# Editing an antibody Fv against a glutaredoxin domain

The starting design was an antibody Fv modelled against a glutaredoxin domain-containing protein from Candidatus Comchoanobacteraceae.

Target: MSVKIVLYSKSHCPYCVYAANLLNDLNLSFEEVKLKNDYEAIQALVERTGMRTLPQIFINDQLIGGYDDLKGLHDSGELSKMVS

Starting design: VH: DVQLQESGPSLVKPSQTLSLTCSVTGDSVTSRLRSWIRKFPGNRLEYMGFVNTEGRTGYNPSLKSRISITRDTSKNQYYLDLNSVTTEDTATYYCANNKLDYWGQGTLVTVSA VL: DIVLTQSPATLSVTPGNSVSLSCRASQSVEEFLHWYQQKSHESPRLLIKYASRLASGIPSRFSGSGSGTDFTLSINSVETEDFGMYFCQQSDGNLLTFGGGTKLEIK

Predicted structure:
């Protein structure tokens, strides 16, 4: 079964780029949902997750967090286990 | 018609726990992210924290060791507990929605010996 | 924490004149900057959302401008009901923060 990865991002977001680059460097397929100044969509995401910043990353419909959280999972080896 | 209303004691002694209730009418407490904000003497506003639609919480780091936000869906209420208060916690406390477009009327809590 | 600095701290104005209030952020918040009015013994009232969008029910004499770090709230032809405190608030960071406020008072 393939893993489902979703990255929520916005314009002018360096950490969104860092997250996408990390996933690409690891050859992990992901859907990127670009909110592109859709402030109501960003607020709806905040309501759902409680997380106010972007990026917001989901693996198999579970919120992992932002770039630092993804990077931490990668550095610890946990990410490779979650996606294998 | 959505309304938020704070209730609780107006006077709390130092070292005690400040406990406040926000009663929500016209909406389900779980339908929106619910916040607590306070305003100090001198007009400084401070965001304290939230409980979201799924029950997840997030707290101002300056309060993280002392604050708890909970809810009771059967009473359509959410709560603020602030432990180990000092006179510096004297403020008007507000409950509000995520967008901060709906606020309660506020309740003044004085921390005094 | 994103610090919002409002200036001036107090602004005295004769009704009928126009004023501008400043809010400066310590880092870019893009357009995630909102303005509130608070009169004595009342709760804050949302005036402007997302830097420039007028909130529902707010008179058109209020307007907002700016993006990034520098924001302005303008009140065209101040009315006696406008006197009170004005706060900016950002929602770009993980922690919501408010400016220190500007008191608008009658001259």
């Amino acid at each position: 079964m393939s893993v489902k990865i979703v990255l929520y991002s916005k314009s002018h977001c360096p950490y969104c780029v860092y997250a996408a680059n990390l996933l690409n460097d690891l050859n992990l397929s992901f859907e990127e949902v670009k909110l592109k100044n859709d402030y109501e969509a960003i607020q709806a995401l905040v309501e759902r997750t409680g997380m106010r910043t972007l990026p917001q990353i989901f693996i198999n419909d579970q919120l992992i967090g932002g770039y630092d959280d993804l990077k931490g999972l990668h550095d610890s080896g946990e990410l490779s286990k979650m996606v294998s | 018609d959505v309304q938020l209303q704070e209730s609780g004691p107006s006077l709390v002694k130092p070292s005690q726990t400040l406990s406040l209730t926000c009663s929500v009418t016209g909406d389900s407490v779980t339908s929106r992210l619910r916040s607590w904000i306070r305003k100090f003497p001198g007009n400084r506003l401070e965001y304290m924290g939230f409980v979201n639609t799924e029950g997840r919480t997030g707290y101002n780091p300056s309060l993280k060791s002392r604050i708890s936000i909970t809810r009771d869906t059967s009473k359509n209420q959410y709560y603020l507990d602030l432990n180990s208060v000092t006179t510096e916690d004297t403020a008007t406390y507000y409950c509000a929605n995520n967008k901060l477009d709906y606020w309660g009327q506020g309740t003044l809590v004085t921390v005094s010996a | 924490d994103i610090v919002l600095t409002q200036s001036p701290a107090t602004l005295s104005v004769t009704p009928g004149n126009s004023v501008s209030l400043s809010c400066r952020a310590s880092q870019s918040v893009e357009e995630f900057l909102h303005w509130y009015q608070q009169k004595s013994h009342e709760s804050p009232r949302l005036l402007i959302k997302y830097a420039s969008r007028l909130a529902s029910g707010i008179p058109s004499r209020f307007s907002g401008s700016g993006s990034g770090t520098d924001f302005t709230l303008s009140i065209n032809s101040v009315e006696t009901e406008d006197f009170g405190m004005y706060f900016c608030q950002q929602s770009d960071g993980n922690l919501l923060t408010f400016g220190g406020g500007t008191k608008l008072e009658i001259k």

Every structure was computed, and every statement about binding is a prediction from a modelled interface, not a measurement. Numbering runs sequentially along each chain, and residues without a VH or VL label belong to the target.

VH sat over a helix end and the following loop, hydrogen-bonding to Glu47, Arg48, Thr49 and Arg52 and packing on Gly50. VL gathered around helical Tyr39, touched Arg52 and Thr53, and formed salt bridges with Lys10. Each trial was compared with the baseline, the best design up to that point.

## 1. VH position 33

Changing VH leucine 33 to valine was predicted to diminish binding. This CDR-H1 residue had hydrogen-bonded to Glu47 through its backbone. Valine retains that backbone, yet the variant could not be placed reliably, suggesting that side-chain shape also mattered.

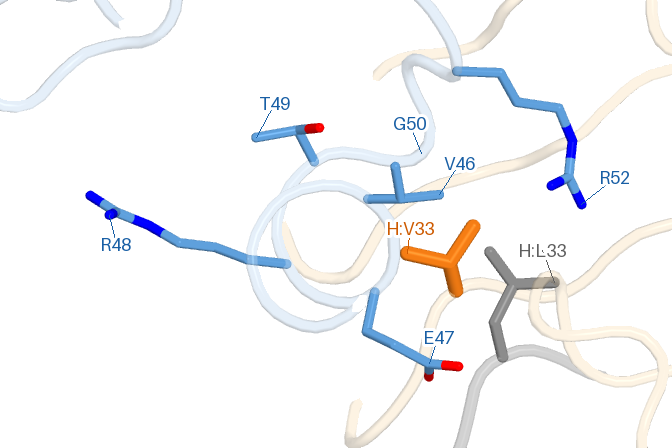
VH leucine 33 to valine near Glu47, with the old side chain gray, the new one orange and target residues blue. Throughout, dashed lines are the polar contacts of just the one model drawn; some don't hold up in repeat predictions, and the text doesn't count them.

## 2. VL positions 30 and 31

With VL glutamate 30 changed to aspartate and VL glutamate 31 to lysine, computed binding went down. In CDR-L1, VL Glu30 had paired with Lys10, while VL Glu31 had packed on and hydrogen-bonded to Tyr39. No dependable complex emerged; shorter reach or reversed charge could have been responsible.

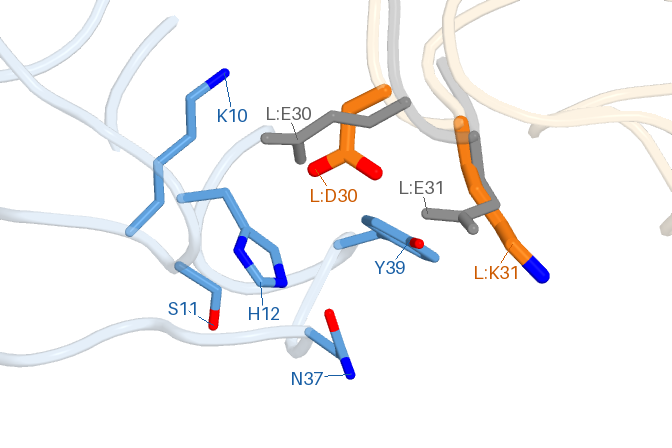
VL glutamate 30 to aspartate and glutamate 31 to lysine, near Lys10 and Tyr39.

## 3. VH position 56

The edit of VH arginine 56 to tyrosine was expected to reduce affinity. The CDR-H2 arginine had hydrogen-bonded to the Thr49 backbone. The variant's placement was uncertain, leaving the ring's fit unknown.

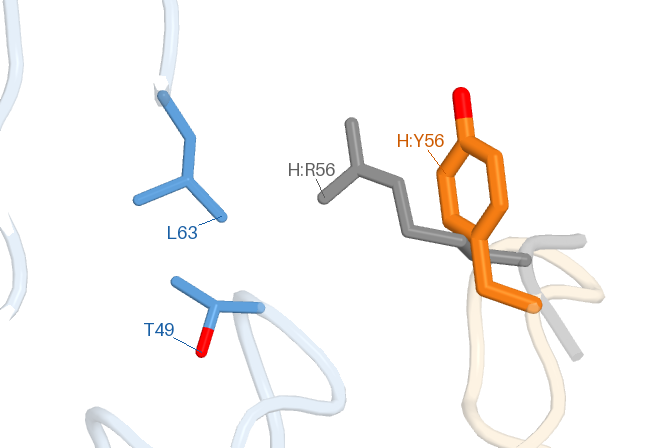
VH arginine 56 to tyrosine, beside Thr49 and Leu63.

## 4. VL positions 31 and 92

Changing VL glutamate 31 to isoleucine and VL aspartate 92 to glutamate gave a design expected to be a weaker binder. Isoleucine cannot reproduce the side-chain hydrogen bond to Tyr39, and the longer CDR-L3 acid may have suited the Lys10 salt bridge less well. Without a reliable model, neither explanation could be checked.

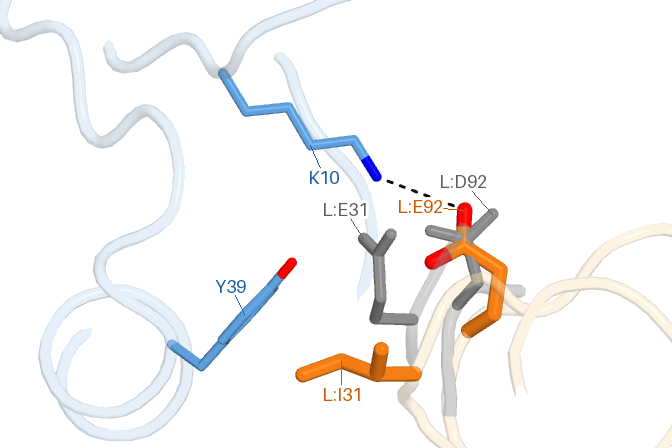
VL glutamate 31 to isoleucine and aspartate 92 to glutamate, near Tyr39 and Lys10.

## 5. VL positions 50 and 96

A variant combining VL tyrosine 50 to arginine with VL leucine 96 to threonine was inferior by the score. The original residues had packed on Tyr39 and Arg52, respectively. Two packing surfaces changed at once and no convincing arrangement resulted, so neither edit could be blamed alone.

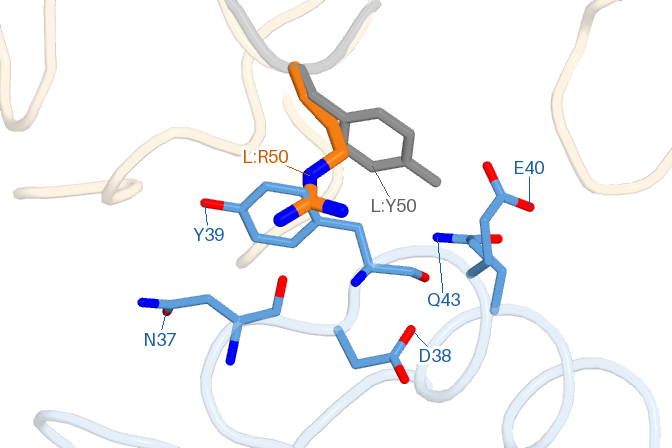
VL tyrosine 50 to arginine near Tyr39, overlaid on the baseline pose.

## 6. VH position 52

Changing VH asparagine 52 to serine was predicted to boost binding, and the edit entered the baseline. Serine kept the hydrogen bond to the Arg48 backbone. Nearby, VH Thr53 gained packing and a backbone-to-backbone hydrogen bond with Glu47, and VH Glu54 packed on Arg48. The smaller side chain probably let CDR-H2 settle closer, outweighing lost VL contacts with Lys10, Ile42 and Thr53.

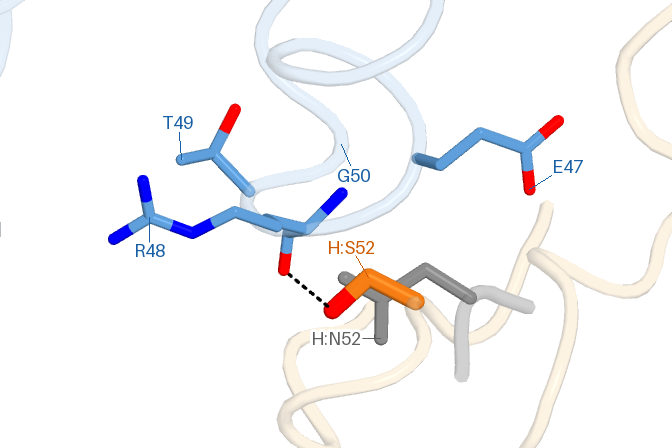
VH asparagine 52 to serine, beside Glu47, Arg48 and Thr49.

## 7. VH positions 53 and 98

Computed binding fell sharply when VH threonine 53 was changed to aspartate and VH asparagine 98 to glutamine. Both had packed on and hydrogen-bonded to Glu47, and VH Asn98 in CDR-H3 had also bonded to Arg52. The variant had no trustworthy placement. Repulsion between aspartate and Glu47, or crowding by glutamine, was plausible.

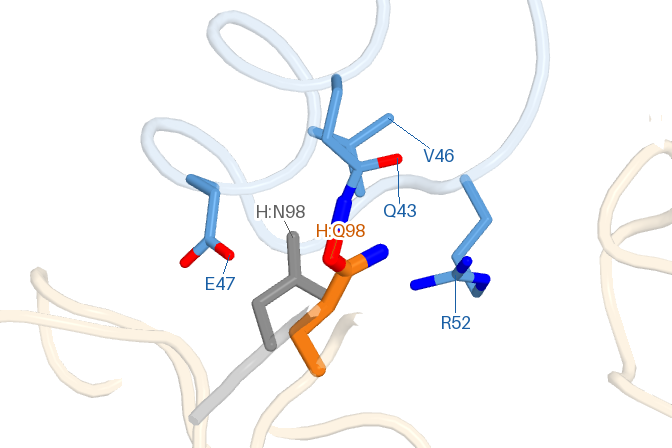
VH asparagine 98 to glutamine, near Glu47 and Arg52.

## 8. VH position 56 and VL position 32

Together, VH arginine 56 to tyrosine and VL phenylalanine 32 to tyrosine were expected to enhance affinity, and both were kept. VH Tyr56 packed on Thr49 and Leu63, as arginine had in this baseline, and added a hydrogen bond to the backbone of Leu63, a strand residue. VL Tyr32 still packed on Tyr39, while VH Lys99 lost its salt bridge with Glu40. The contrast with trial 3 could have reflected VH Ser52, the accompanying VL edit, or both.

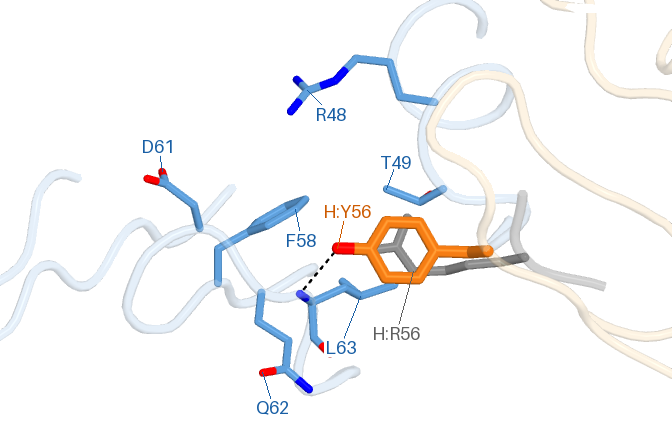
VH arginine 56 to tyrosine, beside Thr49, Gln62 and Leu63.

## 9. VH positions 32 and 56

Changing VH arginine 32 to phenylalanine and VH tyrosine 56 to valine was predicted to diminish binding greatly. Phenylalanine packed on Glu47, which arginine had only grazed, but valine lost Leu63 and merely brushed Arg48 and Thr49. Hydrogen bonds from VH Glu54 to Arg48 and VL Asn94 to Thr53 also disappeared. Valine seemed too short to reach the strand, although its effect was not isolated.

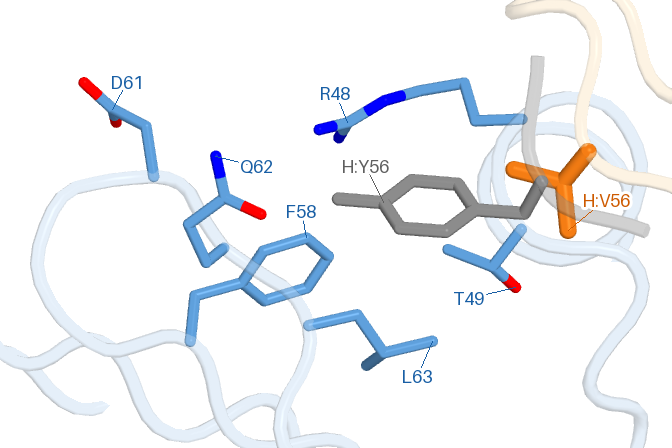
VH tyrosine 56 to valine, near Arg48, Thr49 and Leu63.

## 10. VH position 33 and VL position 32

The design with VH leucine 33 to phenylalanine and VL tyrosine 32 to arginine was expected to be a much weaker binder. VH Leu33 had packed on Glu47 alongside its backbone bond, and VL Tyr32 had rested against Tyr39. No credible complex was obtained; extra bulk at the first site or loss of the ring at the second may have contributed.

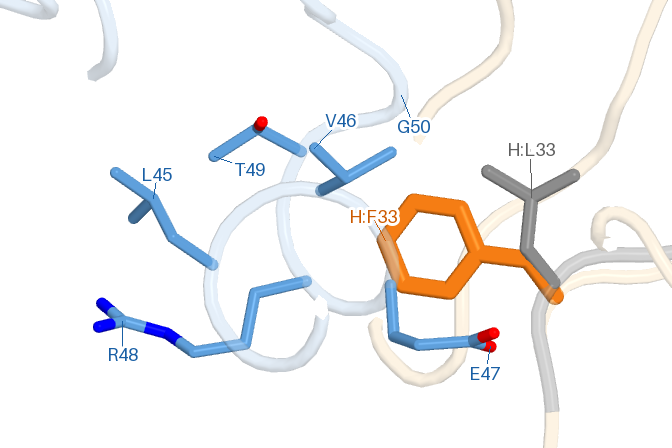
VH leucine 33 to phenylalanine near Glu47 and Gly50, overlaid on the baseline pose.

## 11. VL position 94

Computed binding went down when VL asparagine 94 was changed to aspartate. The hydrogen bond to the Arg52 backbone survived, but the packing and hydrogen bond with Thr53, present in this baseline, did not. This loop apparently preferred a neutral amide, which can donate hydrogen bonds, to a similarly sized acid.

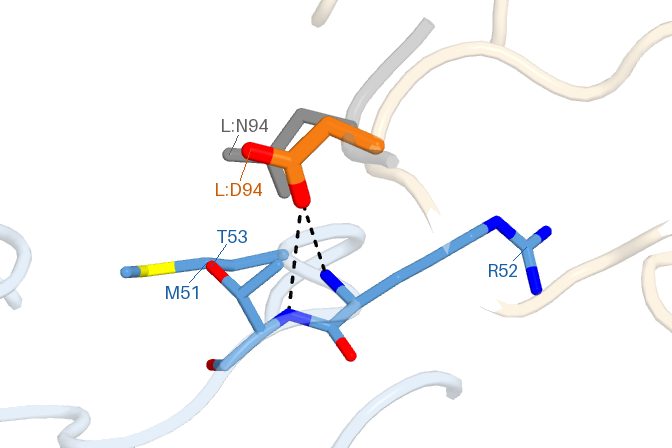
VL asparagine 94 to aspartate, beside Arg52 and Thr53.

## 12. VH positions 33 and 52

Pairing VH leucine 33 to phenylalanine with VH serine 52 to asparagine gave a far inferior design by the score. The original residues had held Glu47, Arg48 and Thr49, and the variant could not be positioned with confidence. Both edits added bulk at the helix end, and the second reversed trial 6, so crowding was a reasonable inference.

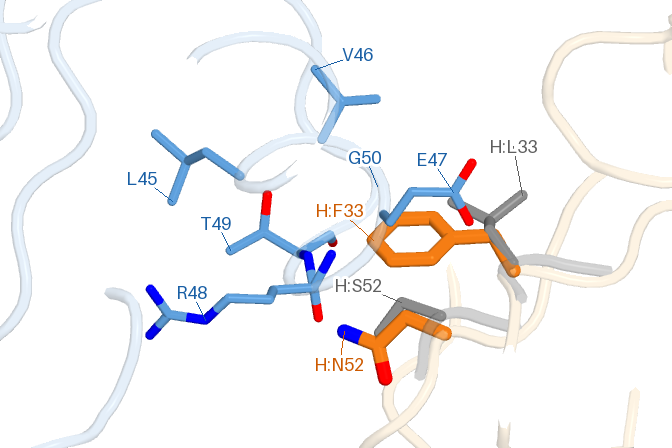
VH leucine 33 to phenylalanine and serine 52 to asparagine near Glu47 through Gly50, overlaid on the baseline pose.

## 13. VH position 99 and VL position 91

Changing VH lysine 99 to asparagine and VL serine 91 to aspartate was expected to enhance affinity, and both edits were carried forward. Serine had scarcely reached Arg52, whereas VL Asp91 packed on it and formed a salt bridge. VH Arg32 gained packing and a salt bridge with Glu47. These charge pairs probably outweighed the loss of VH Lys99's packing on Gln43 and VL Asn94's bond to Thr53, though the edits were not tested separately.

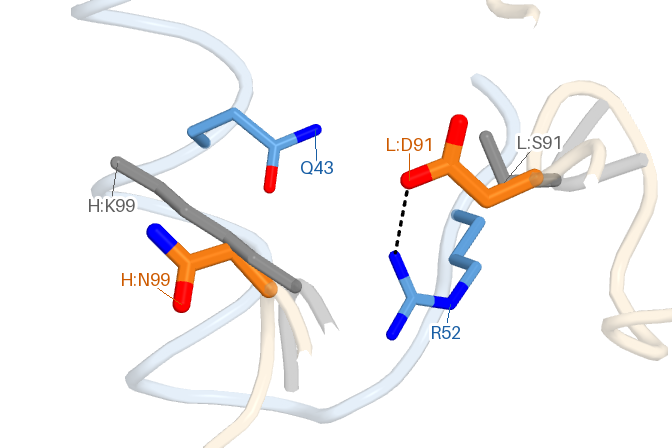
VL serine 91 to aspartate and VH lysine 99 to asparagine, near Arg52 and Gln43.

## 14. VL position 93

The edit of VL glycine 93 to threonine was predicted to boost binding and joined the baseline. Both residues made only marginal contact with Arg52, so the contacts did not explain the gain. Threonine may have stiffened CDR-L3.

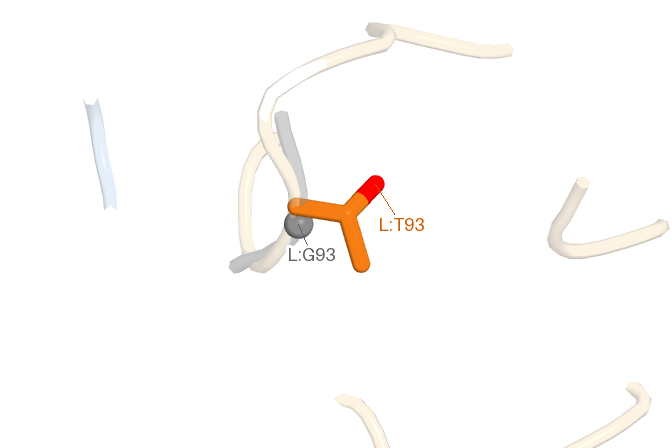
VL glycine 93 to threonine, with no target residue close enough to draw.

## 15. VH position 100

Changing VH leucine 100 to phenylalanine left computed binding about the same, and the edit was not kept. Neither CDR-H3 side chain steadily touched the target, although a salt bridge between VL Arg53 and Glu40 was lost.

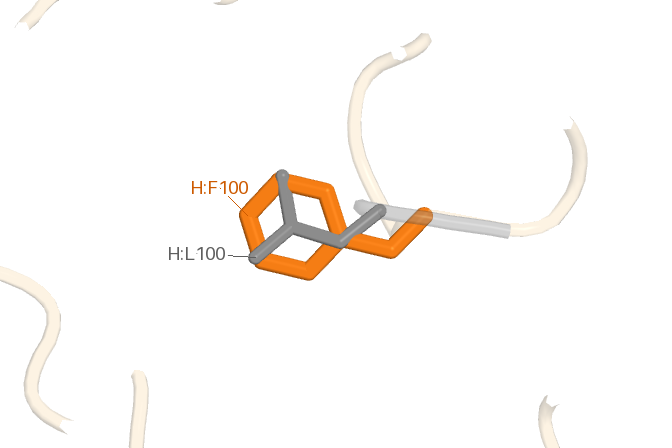
VH leucine 100 to phenylalanine, with no target residue close enough to draw.

## 16. VL position 29

With VL valine 29 changed to isoleucine, expected affinity was essentially unchanged, and the baseline stood. Neither residue made lasting contact with the target, consistent with a conservative exchange outside the interface.

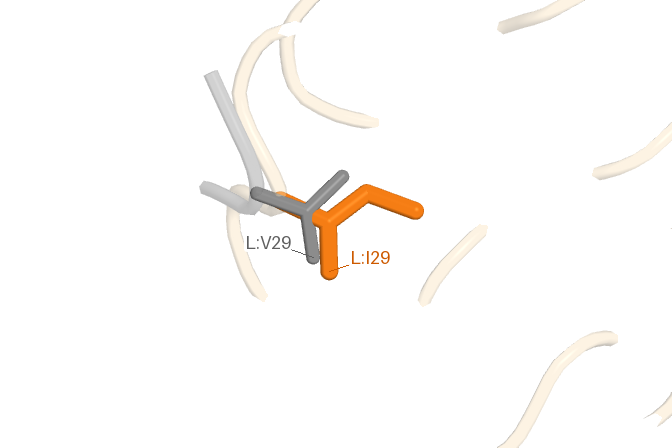
VL valine 29 to isoleucine, with no target residue close enough to draw.

## 17. VH position 98 and VL position 50

Changing VH asparagine 98 to glycine and VL tyrosine 50 to arginine produced a design expected to be a stronger binder, and both edits were retained. Glycine gave up contacts with Gln43 and Glu47 but hydrogen-bonded to Arg52 through its backbone. VL Arg50 maintained packing on Tyr39, while VL Arg53 lost its contacts with Tyr39 and Glu40. Fewer contacts did not explain the gain, though glycine may have eased crowding. Unlike in trial 5, VL Arg50 came with VL Leu96 intact and a different baseline.

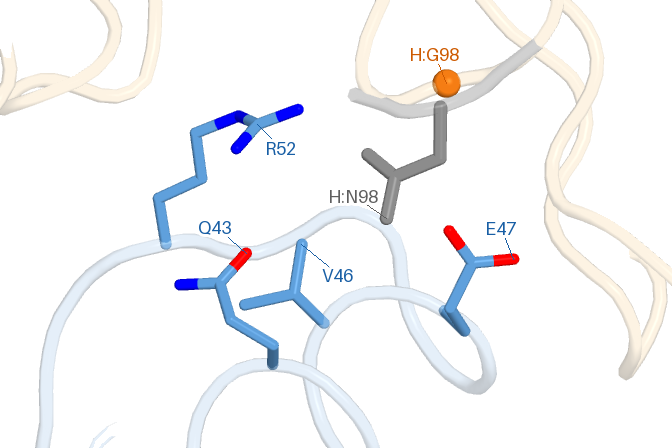
VH asparagine 98 to glycine, near Gln43, Glu47 and Arg52.

## The final design and what the predictions favor

The design from trial 17 was the best overall, with a confidently modelled interface and predicted binding far stronger than at the start. It carried VH Ser52, Tyr56, Gly98 and Asn99, and VL Tyr32, Arg50, Asp91 and Thr93.

Final design: VH: DVQLQESGPSLVKPSQTLSLTCSVTGDSVTSRLRSWIRKFPGNRLEYMGFVSTEGYTGYNPSLKSRISITRDTSKNQYYLDLNSVTTEDTATYYCANGNLDYWGQGTLVTVSA VL: DIVLTQSPATLSVTPGNSVSLSCRASQSVEEYLHWYQQKSHESPRLLIKRASRLASGIPSRFSGSGSGTDFTLSINSVETEDFGMYFCQQDDTNLLTFGGGTKLEIK

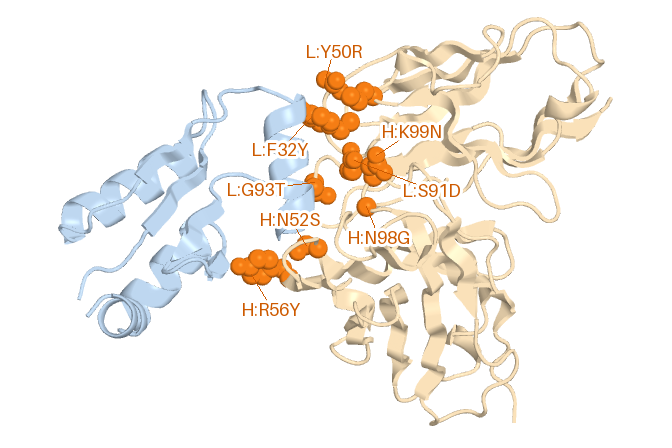
The final complex, with the target pale blue, the binder pale orange and side chains that differ from the start as orange spheres.

The predictions favored a close fit around Glu47 through Gly50, built largely on backbone hydrogen bonds. That fit used leucine at VH 33, a small serine at VH 52, threonine at VH 53 and an aromatic ring at VH 50. Tyrosine at VH 56 extended it to Leu63, a benefit seen only alongside VH Ser52 and VL Tyr32.

Charged target residues were best met by opposite charges: VH Arg32 for Glu47, VH Glu54 for Arg48 and VL Asp91 for Arg52. Arg52 was further held by VH Gly98, neutral VL Asn94 and hydrophobic VL Leu96. Tyr39 called for broad packing surfaces, supplied by VL Tyr32 and Arg50, whereas the early Lys10 salt bridges were absent from the final interface.

The predictions argued against valine at VH 33, asparagine at VH 52 and aspartate at VL 94. Less certainly, because they came in paired edits, they also disfavored phenylalanine at VH 33, an acid at VH 53, glutamine at VH 98, a short side chain at VH 56 and loss of the ring at VL 32.